Tuning a minibinder against the sigma-24 subunit of RNA polymerase

The target is RNA polymerase subunit sigma-24 from an unclassified member of the Lentisphaerota; the sequence shown may be one domain of it. Sigma factors guide bacterial RNA polymerase to promoters. Structures and binding outcomes here are all computed, and none has been measured in a laboratory.

Target sequence: MTNTGDKQNAGKIAAFDALVSEYEGVLLRYVTRIVMRHDAAQDIVQDSFIKLFNNWEGELHPSPEISSWLYRVAHNCAVDHLRKETRRNLLHHRQAEERDEFTPPNRGEDFRLNESAEKAAAALHKLSLRDQQLIILKIYEEKSYKEISEITGLSVSNVGYILHFALKKLAEELKKSSAI

The binder is a 70-residue minibinder that meets the target mainly through its helices 2 and 3.

Starting binder sequence: VRALRRRYERLERRGASSAEIIPLVIDVLDANDEAERRGDPEEAAEAFELLDQALTLLQRAVRREEEAAQ

Co-folded model of the target and the binder:
């Protein structure tokens, strides 16, 4: 009956609103570290929740499975955004051949005042996106190796292996920014 | 492993920055790999336990640094 369908829709919307409240802040933090633009991060997180609402085939309640799914989708959207920005920036380079004003988006946040935090962020962003992802998920988002495996599709042993060398590369970059 | 644990304790006690803790995490990762390669399960377990502690210390340092930046 239509009455039962209306009850299920109302419950789905209420559950969805609770999910957004639970995860929006942590996803926004995660995505912002990758794209370094708060406005772009907001759009990406919103798109990720829209995809969850439209595609999730189960109960919409906080769970490890929904959390991992959201991180995976938000990451893919962030990568797509960065690739579009790279393509757009390459076009601008060709049009402004005599100009050397291109500066990668570094930090637009007024509150990045700690010298150590700025050096860590700069060093992190010199690494590949996969290395950045694993460091951010493990260190900033405090995910387990199993959770990272589910988010990335890598095996647990590959997560550990890649993270090891990603941290090594980060340490090397930090030495460059501090020394000399 | 014992020397690395003393480094961990010093860094924890002084509230070290994330940049200071990262080299410890790398050295502990290397120690764990070495113990596994040698087939020394007790040392490998000790290094793994220290790795978990060092990563937790790093997570706390990062969180502290972000709160200070706000």
């Amino acid at each position: 009956m239509t009455n039962t369908g209306d009850k299920q829709n109302a419950g789905k919307i209420a559950a969805f609103d609770a999910l957004v409240s639970e995860y929006e802040g942590v996803l926004l933090r995660y995505v912002t570290r990758i794209v370094m633009r708060h406005d772009a991060a907001q759009d990406i997180v919103q798109d990720s929740f829209i995809k969850l609402f439209n595609n999730w085939e189960g109960e919409l309640h906080p769970s490890p499975e929904i959390s991992s799914w959201l991180y995976r989708v938000a990451h893919n959207c962030a990568v797509d955004h960065l690739r579009k920005e790279t393509r757009r920036n390459l076009l601008h380079h060709r049009q402004a051949e005599e100009r050397d004003e291109f500066t990668p988006p570094n930090r637009g946040e007024d509150f990045r005042l700690n010298e150590s935090a700025e050096k860590a962020a700069a060093a992190l962003h010199k690494l590949s996106l996969r290395d950045q992802q694993l460091i951010i998920l493990k260190i900033y988002e405090e995910k387990s190796y199993k959770e990272i495996s589910e988010i990335t599709g890598l095996s647990v042993s590959n997560v550990g292996y890649i993270l090891h060398f990603a941290l090594k590369k980060l340490a090397e970059e930090l030495k460059k920014s501090s020394a000399i | 492993v014992r020397a690395l644990r003393r480094r961990y304790e010093r860094l924890e006690r002084r509230g070290a920055s994330s940049a200071e803790i990262i080299p410890l995490v790398i050295d502990v990762l290397d120690a764990n790999d070495e113990a596994e390669r040698r087939g020394d399960p007790e040392e490998a377990a000790e290094a793994f336990e220290l790795l978990d502690q060092a990563l937790t210390l790093l997570q706390r340092a990062v969180r502290r640094e972000e709160e200070a930046a706000q």

On helix 2 of the starting binder, I22 packs on the target's A171, I26 on L167 and K168, and L29 on H164, while D30 and D33 each hydrogen-bond to H164. On helix 3, L58 and V62 cover the target's I139, with V62 also reaching Y140. Q59 hydrogen-bonds to the backbone of K138 and packs on I139 and E142. Two salt bridges complete the picture: binder R63 with target E142, and binder E66 with target R33. The site is therefore mixed, with greasy patches set among charged residues. Each mutant below is compared with the incumbent, the best design so far, which at first is this one.

Begin on helix 3, where the binder's L55 lies at the edge of the contact, only grazing the target's K138, I139 and Y145. Does the L55I mutant enhance binding of the binder to the target?

Yes, it is predicted to enhance binding, and it becomes the incumbent. I55 now packs on K138, whose long side chain has a nonpolar stretch. A firmer contact there may account for the gain, though the change in shape is small.

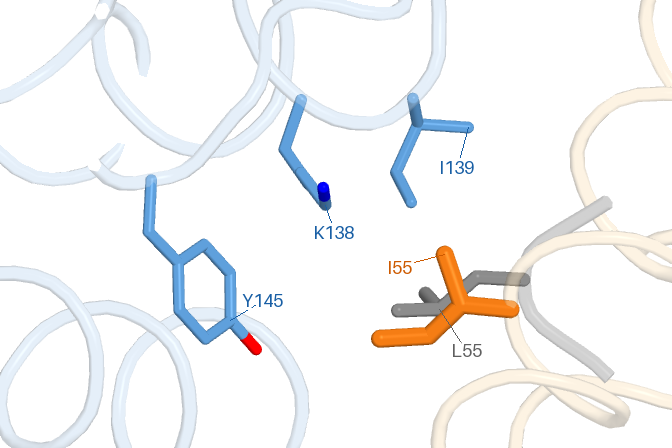
Close-up of L55I, with the old side chain in gray, the new one in orange and the target's K138, I139 and Y145 in blue. Each close-up shows one of several predicted models, with close polar atoms joined by dashes; the description keeps to bonds found in a majority of the models.

The next mutant carries two mutations, I26F on helix 2 and V62A on helix 3. In the incumbent, I26 packs on the target's L167, K168 and A171, and V62 packs on Y140. Is the I26F/V62A mutant likely to gain or lose affinity for the target?

It is likely to lose affinity, and the predicted loss is large. The model no longer settles on a reliable placement of the binder, so there are no new contacts to read. One mutation adds bulk to a nonpolar contact and the other removes it. Either could be harmful, and this mutant cannot say which matters more.

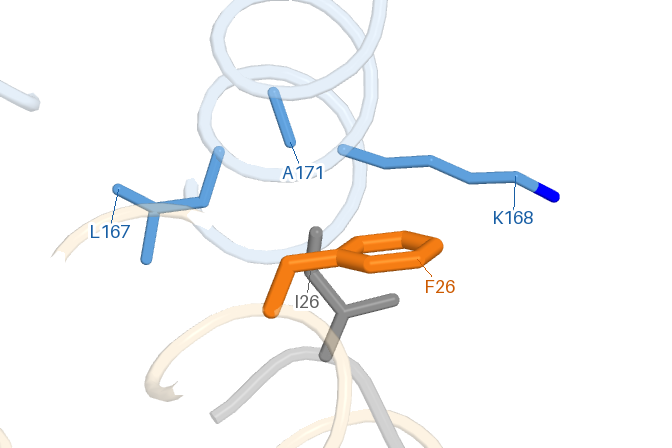
Close-up of I26F, with the target's L167, K168 and A171.

Q59, on helix 3, uses its side chain to hydrogen-bond to the backbone of the target's K138, and it also packs on I139 and E142. Can you tell whether Q59R improves or worsens binding to the target?

It is predicted to worsen it, by a wide margin. The binder again loses any dependable pose, so the fate of the hydrogen bond cannot be seen. A likely problem is the new positive charge close to K138, although E142 is also nearby and charge alone may not be the whole story.

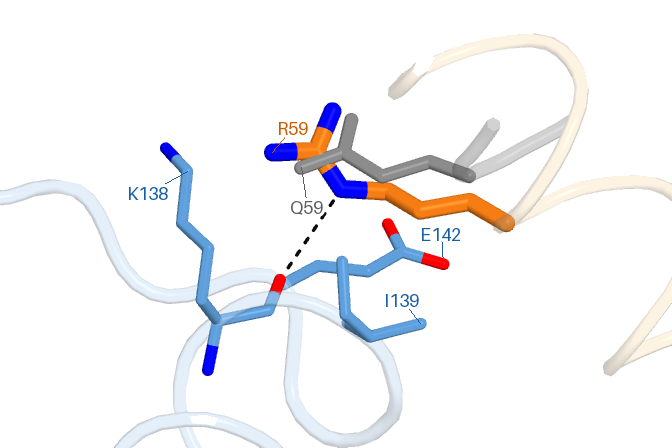
Close-up of Q59R, with the target's K138, I139 and E142.

Return to position 55, where the incumbent's isoleucine packs on the target's K138. Could I55A boost the binder's affinity for the target?

No, it is predicted to reduce binding, and severely. No trustworthy docked arrangement emerges for this mutant. Alanine's side chain is a single methyl group, so it probably offers too little to cover K138. The size of the fall is still surprising for one contact at the edge.

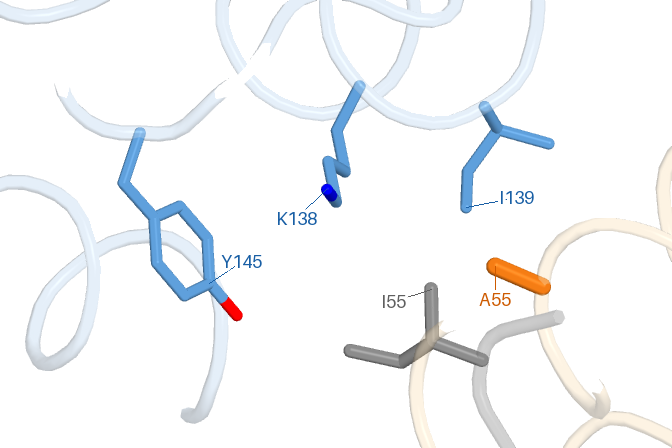
Close-up of I55A, with the target's K138, I139 and Y145.

Farther along helix 3, the binder's E66 forms a salt bridge with the target's R33 and packs on Y140. What happens to binding if we go with E66M, which keeps a long side chain but removes the charge?

Predicted binding gets weaker. M66 makes only slight contact with Y140, and the salt bridge with R33 is gone. The likely reason is that a neutral side chain cannot replace the attraction between glutamate and arginine.

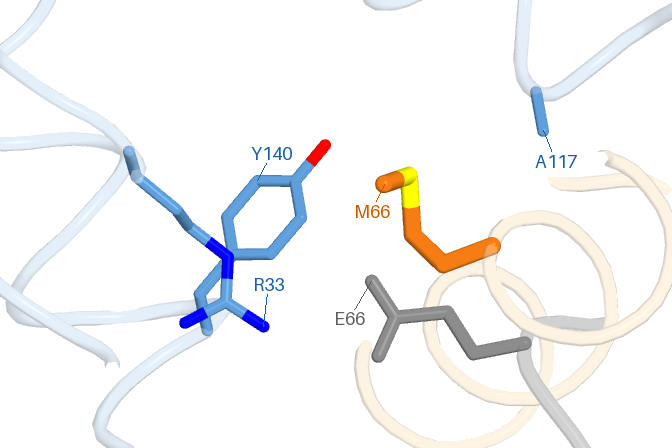
Close-up of E66M, with the target's R33, A117 and Y140.

The incumbent therefore still has E66, with its salt bridge to R33 and its packing on Y140. Suppose the charge is reversed rather than removed. Is predicted binding tighter or looser after E66K?

Looser, by a large predicted amount. The model gives no confident position for the binder, so the new lysine has no contacts to report. Placing a positive charge where the incumbent faces R33 probably turns attraction into repulsion.

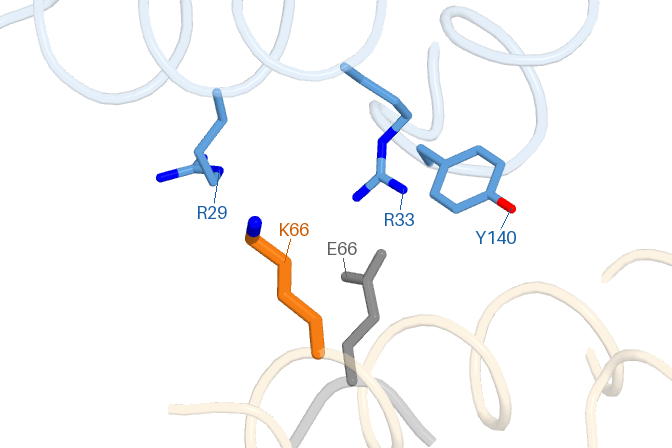
Close-up of E66K, with the target's R29, R33 and Y140.

L58, in the middle of the helix 3 contact, packs on the target's I139. Valine is also nonpolar, but shorter. Does the L58V mutant enhance binding of the binder to the target?

No, it is predicted to reduce binding, and the drop is large. Here too the modelled complex loses its definition, leaving no contacts to compare. Since both residues are greasy, the inference is about size: valine may not fill the space against I139 as leucine does.

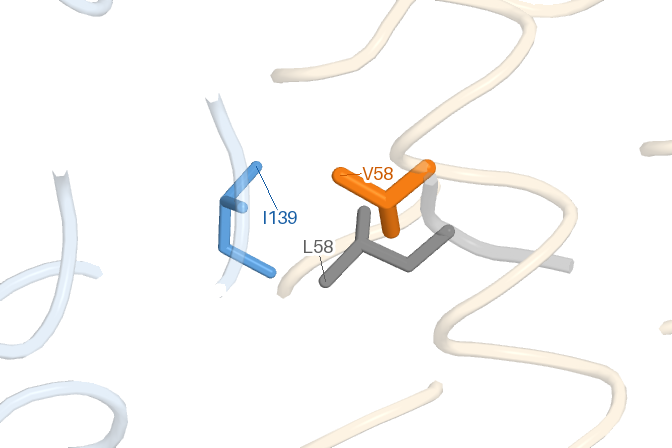
Close-up of L58V, with the target's I139.

Position 66 can also be tested with an aromatic ring. The incumbent's E66 still pairs with the target's R33 and packs on Y140. Is the E66F mutant likely to gain or lose affinity for the target?

It is likely to lose affinity, a plain loss in the prediction. F66 packs on the target's R29 instead. That contact apparently does not repay the lost salt bridge with R33, which fits the result for methionine at the same position.

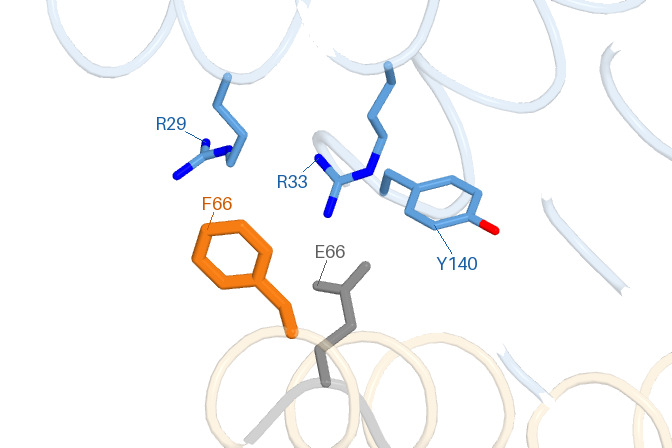
Close-up of E66F, with the target's R29, R33 and Y140.

Now move to helix 2, where the binder's L29 packs on the target's H164. Does L29M improve or worsen binding to the target?

It is predicted to improve it, and the mutant becomes the incumbent. M29 packs on L163 and L167 as well as H164. Methionine is longer and more flexible than leucine, which probably lets it touch more of this largely nonpolar surface.

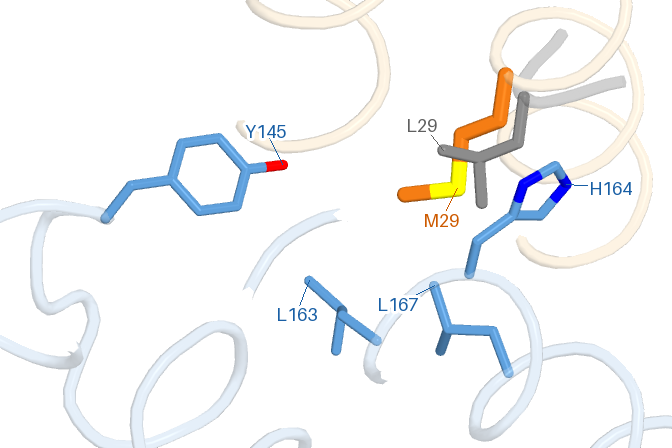
Close-up of L29M, with the target's Y145, L163, H164 and L167.

The next mutant combines S17I, in the loop before helix 2, with I55E on helix 3. S17 has no steady contact with the target, while I55 packs on K138. Could S17I/I55E boost the affinity of the binder for the target?

Yes, it is predicted to boost binding, and the pair is carried forward. I17 packs on the target's R112 and S116. E55 forms a salt bridge with K138, hydrogen-bonds to Y145 and packs on both. Elsewhere, the binder's unchanged E65 gains packing on L113 and S116 and a hydrogen bond to S116. A negative charge facing K138 and a greasy side chain in the loop both look favorable, but the two mutations arrive together and their shares cannot be separated here.

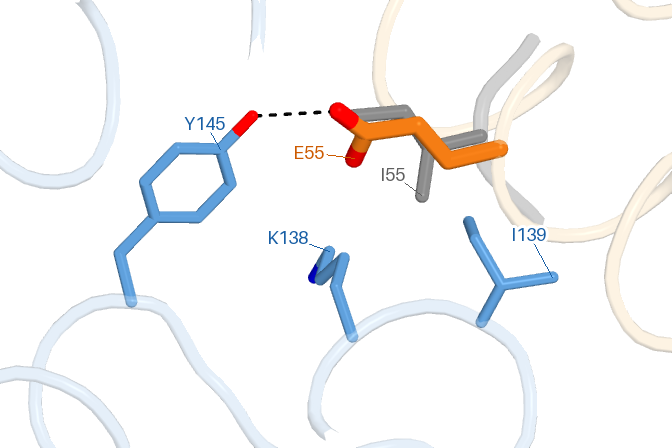
Close-up of I55E, with the target's K138, I139 and Y145.

The loop can be examined alone. In the new incumbent, I17 packs on the target's R112 and S116. What happens to binding if we go with I17G, which removes that side chain?

Predicted binding gets weaker. G17 has no steady contact with the target, and the binder's E65 loses both its hydrogen bond to S116 and its packing there. The likely reason is the loss of nonpolar cover over R112 and S116. This supports a role for I17, though glycine also loosens a loop and is not the same test as restoring serine.

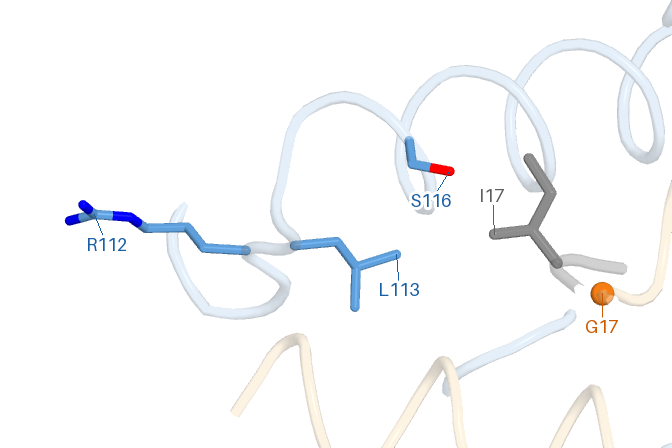
Close-up of I17G, with the target's R112, L113 and S116.

Q59 still hydrogen-bonds to the backbone of the target's K138 and packs on I139 and E142. Is predicted binding tighter or looser after Q59F?

Looser, the model predicts. F59 packs on Y140 and E142, but it cannot make the side-chain hydrogen bond to K138. Nearby, V62 stops packing on I139, and R63 loses its salt bridge with E142. The ring gains an aromatic neighbor in Y140, yet the lost polar contacts probably cost more.

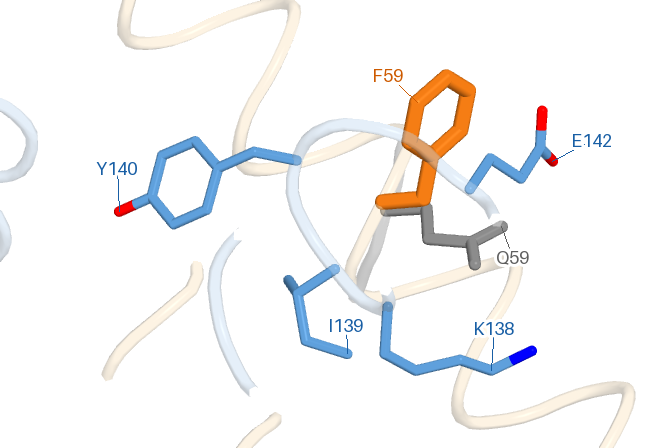
Close-up of Q59F, with the target's K138, I139, Y140 and E142.

E65, near the end of helix 3, packs on the target's L113, S116 and A117 and hydrogen-bonds to S116. Tyrosine would bring a larger, aromatic side chain. Does the E65Y mutant enhance binding of the binder to the target?

No, it is predicted to reduce binding. Y65 packs on L113, N114 and A117, but the contacts with S116 disappear, including the hydrogen bond. The binder's A68 also stops packing on L113. The larger side chain may be displacing its neighbor, so its own new contact brings no net benefit.

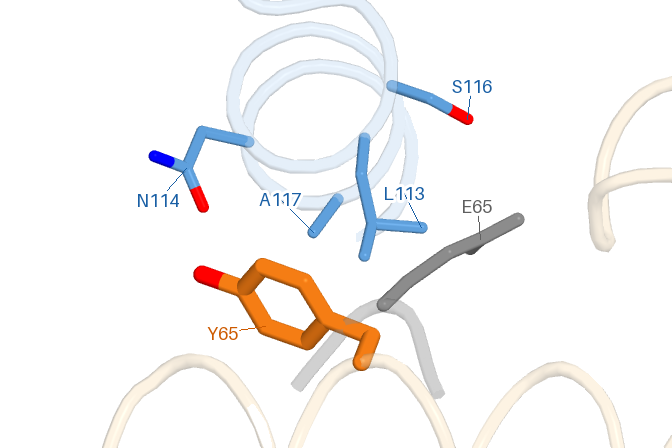
Close-up of E65Y, with the target's L113, N114, S116 and A117.

Another double mutant joins I17D in the loop to Q59F on helix 3. The incumbent's I17 packs on the target's R112 and S116, and its Q59 holds the backbone of K138 while packing on I139 and E142. Is the I17D/Q59F mutant likely to gain or lose affinity for the target?

It is likely to lose affinity, with a large predicted drop. D17 finds no steady contact, even with the positively charged R112 nearby. F59 again packs on Y140 and E142, and again V62 loses I139 and R63 loses E142. E65 also stops packing on L113. Q59F alone gives a smaller predicted loss, which suggests that I17D adds to the damage, probably by removing the loop's nonpolar contact.

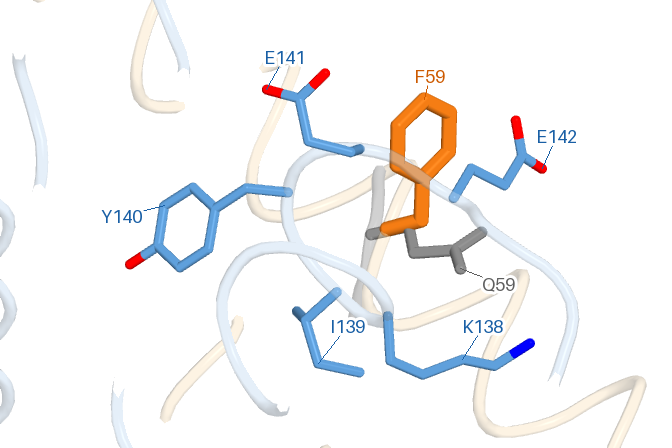
Close-up of Q59F in the double mutant, with the target's K138, I139, Y140, E141 and E142.

Position 66 returns with the incumbent's glutamate still in its salt bridge with the target's R33 and packed on Y140. Arginine is long and charged, but positive. Does E66R improve or worsen binding to the target?

It is predicted to worsen it. R66 places its charge close to two target residues of the same sign, R29 and R33. Repulsion is the likely reason, and it agrees with the result for lysine.

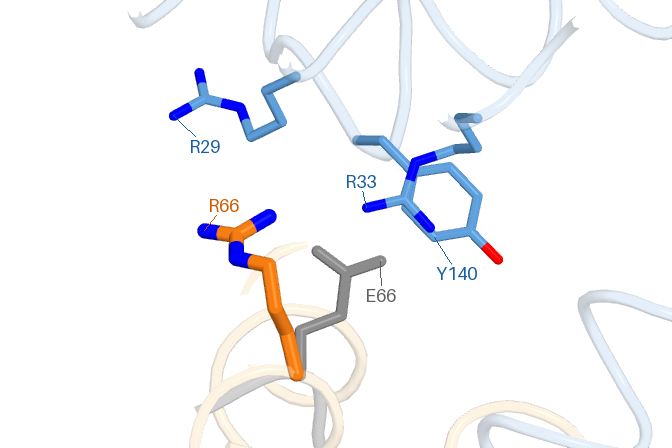
Close-up of E66R, with the target's R29, R33 and Y140.

V62 packs on the target's I139 and Y140. Tryptophan could cover a much wider area of this nonpolar patch. Could V62W boost the affinity of the binder for the target?

No, it is predicted to reduce binding. W62 does reach more of the target, packing on I135, I139, Y140 and L170, so the contacts alone do not explain the loss. One possibility is that so bulky a side chain fits only at some cost to its surroundings.

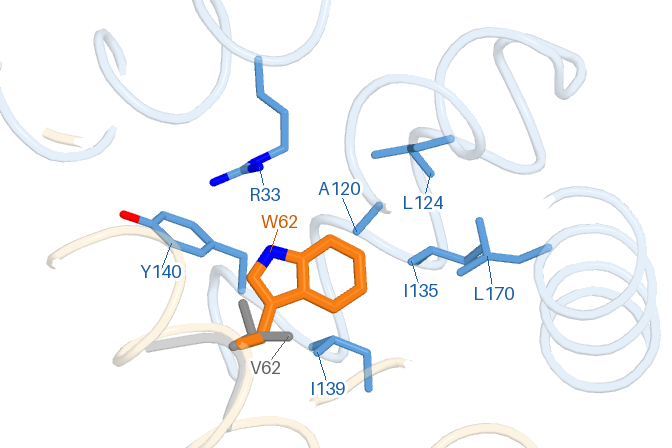
Close-up of V62W, with the target's R33, A120, L124, I135, I139, Y140 and L170.

Back on helix 2, consider D30, which hydrogen-bonds to the target's H164 and forms a salt bridge with K168. Glutamate has the same charge on a slightly longer side chain. What happens to binding if we go with D30E?

Nothing really; predicted binding is roughly unchanged, and the incumbent stays. E30 keeps the hydrogen bond and the salt bridge, and adds packing on H164. Keeping the negative charge probably preserves what matters here, while the extra contact brings no visible gain.

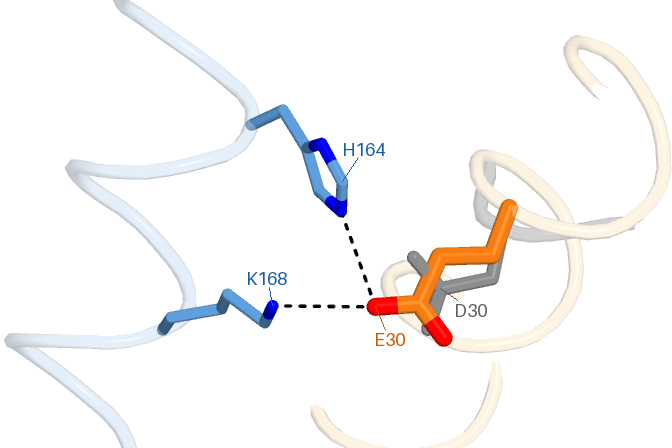
Close-up of D30E, with the target's H164 and K168.

The best design overall is therefore the S17I/I55E mutant built on L29M. It differs from the starting binder at three positions, as S17I/L29M/L55E, and its predicted binding is far better than the start's.

Final binder sequence: VRALRRRYERLERRGAISAEIIPLVIDVMDANDEAERRGDPEEAAEAFELLDQAETLLQRAVRREEEAAQ

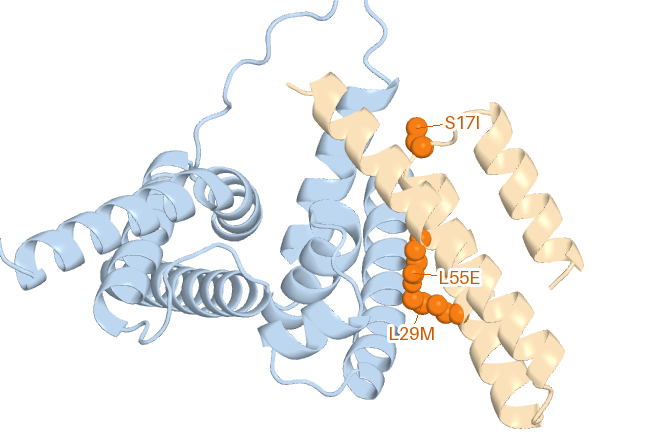
The whole final complex, with the target in pale blue, the binder in pale orange and the side chains that differ from the start shown as orange spheres.

What does this target want from a binder? Across its L163, H164, L167, K168 and A171, the predictions favor a nonpolar face on helix 2, made by I22, I26 and M29. Flexible methionine does better than leucine at 29. Beside that face, position 30 wants an acid to meet H164 and K168, and aspartate and glutamate serve about equally well.

On helix 3, leucine at 58 suits I139, and the shorter valine is strongly disfavored. Q59 appears to need its neutral, polar side chain to hold the backbone of K138, since both arginine and phenylalanine do worse. V62 suits the patch around I139 and Y140. Tryptophan is too much there by the predictions, while alanine was tried only alongside another mutation and remains unsettled.

Charge must match the target's surface. Position 66 wants glutamate facing R33: methionine, phenylalanine, lysine and arginine all lose in the predictions, so both losing the negative charge and reversing it are best avoided. Glutamate at 55 can pair with K138 and reach Y145, though its predicted gain came together with that of I17. Alanine at 55 is strongly disfavored. E65 is favored over tyrosine for its contact with S116.

In the loop, isoleucine at 17 covers R112 and S116. Glycine weakens predicted binding, and aspartate looks unhelpful, though it was tested only together with Q59F. The broader lesson is that a larger side chain or a new contact is not automatically a gain: the predictions favor additions that leave the existing hydrogen bonds, salt bridges and neighboring contacts in place.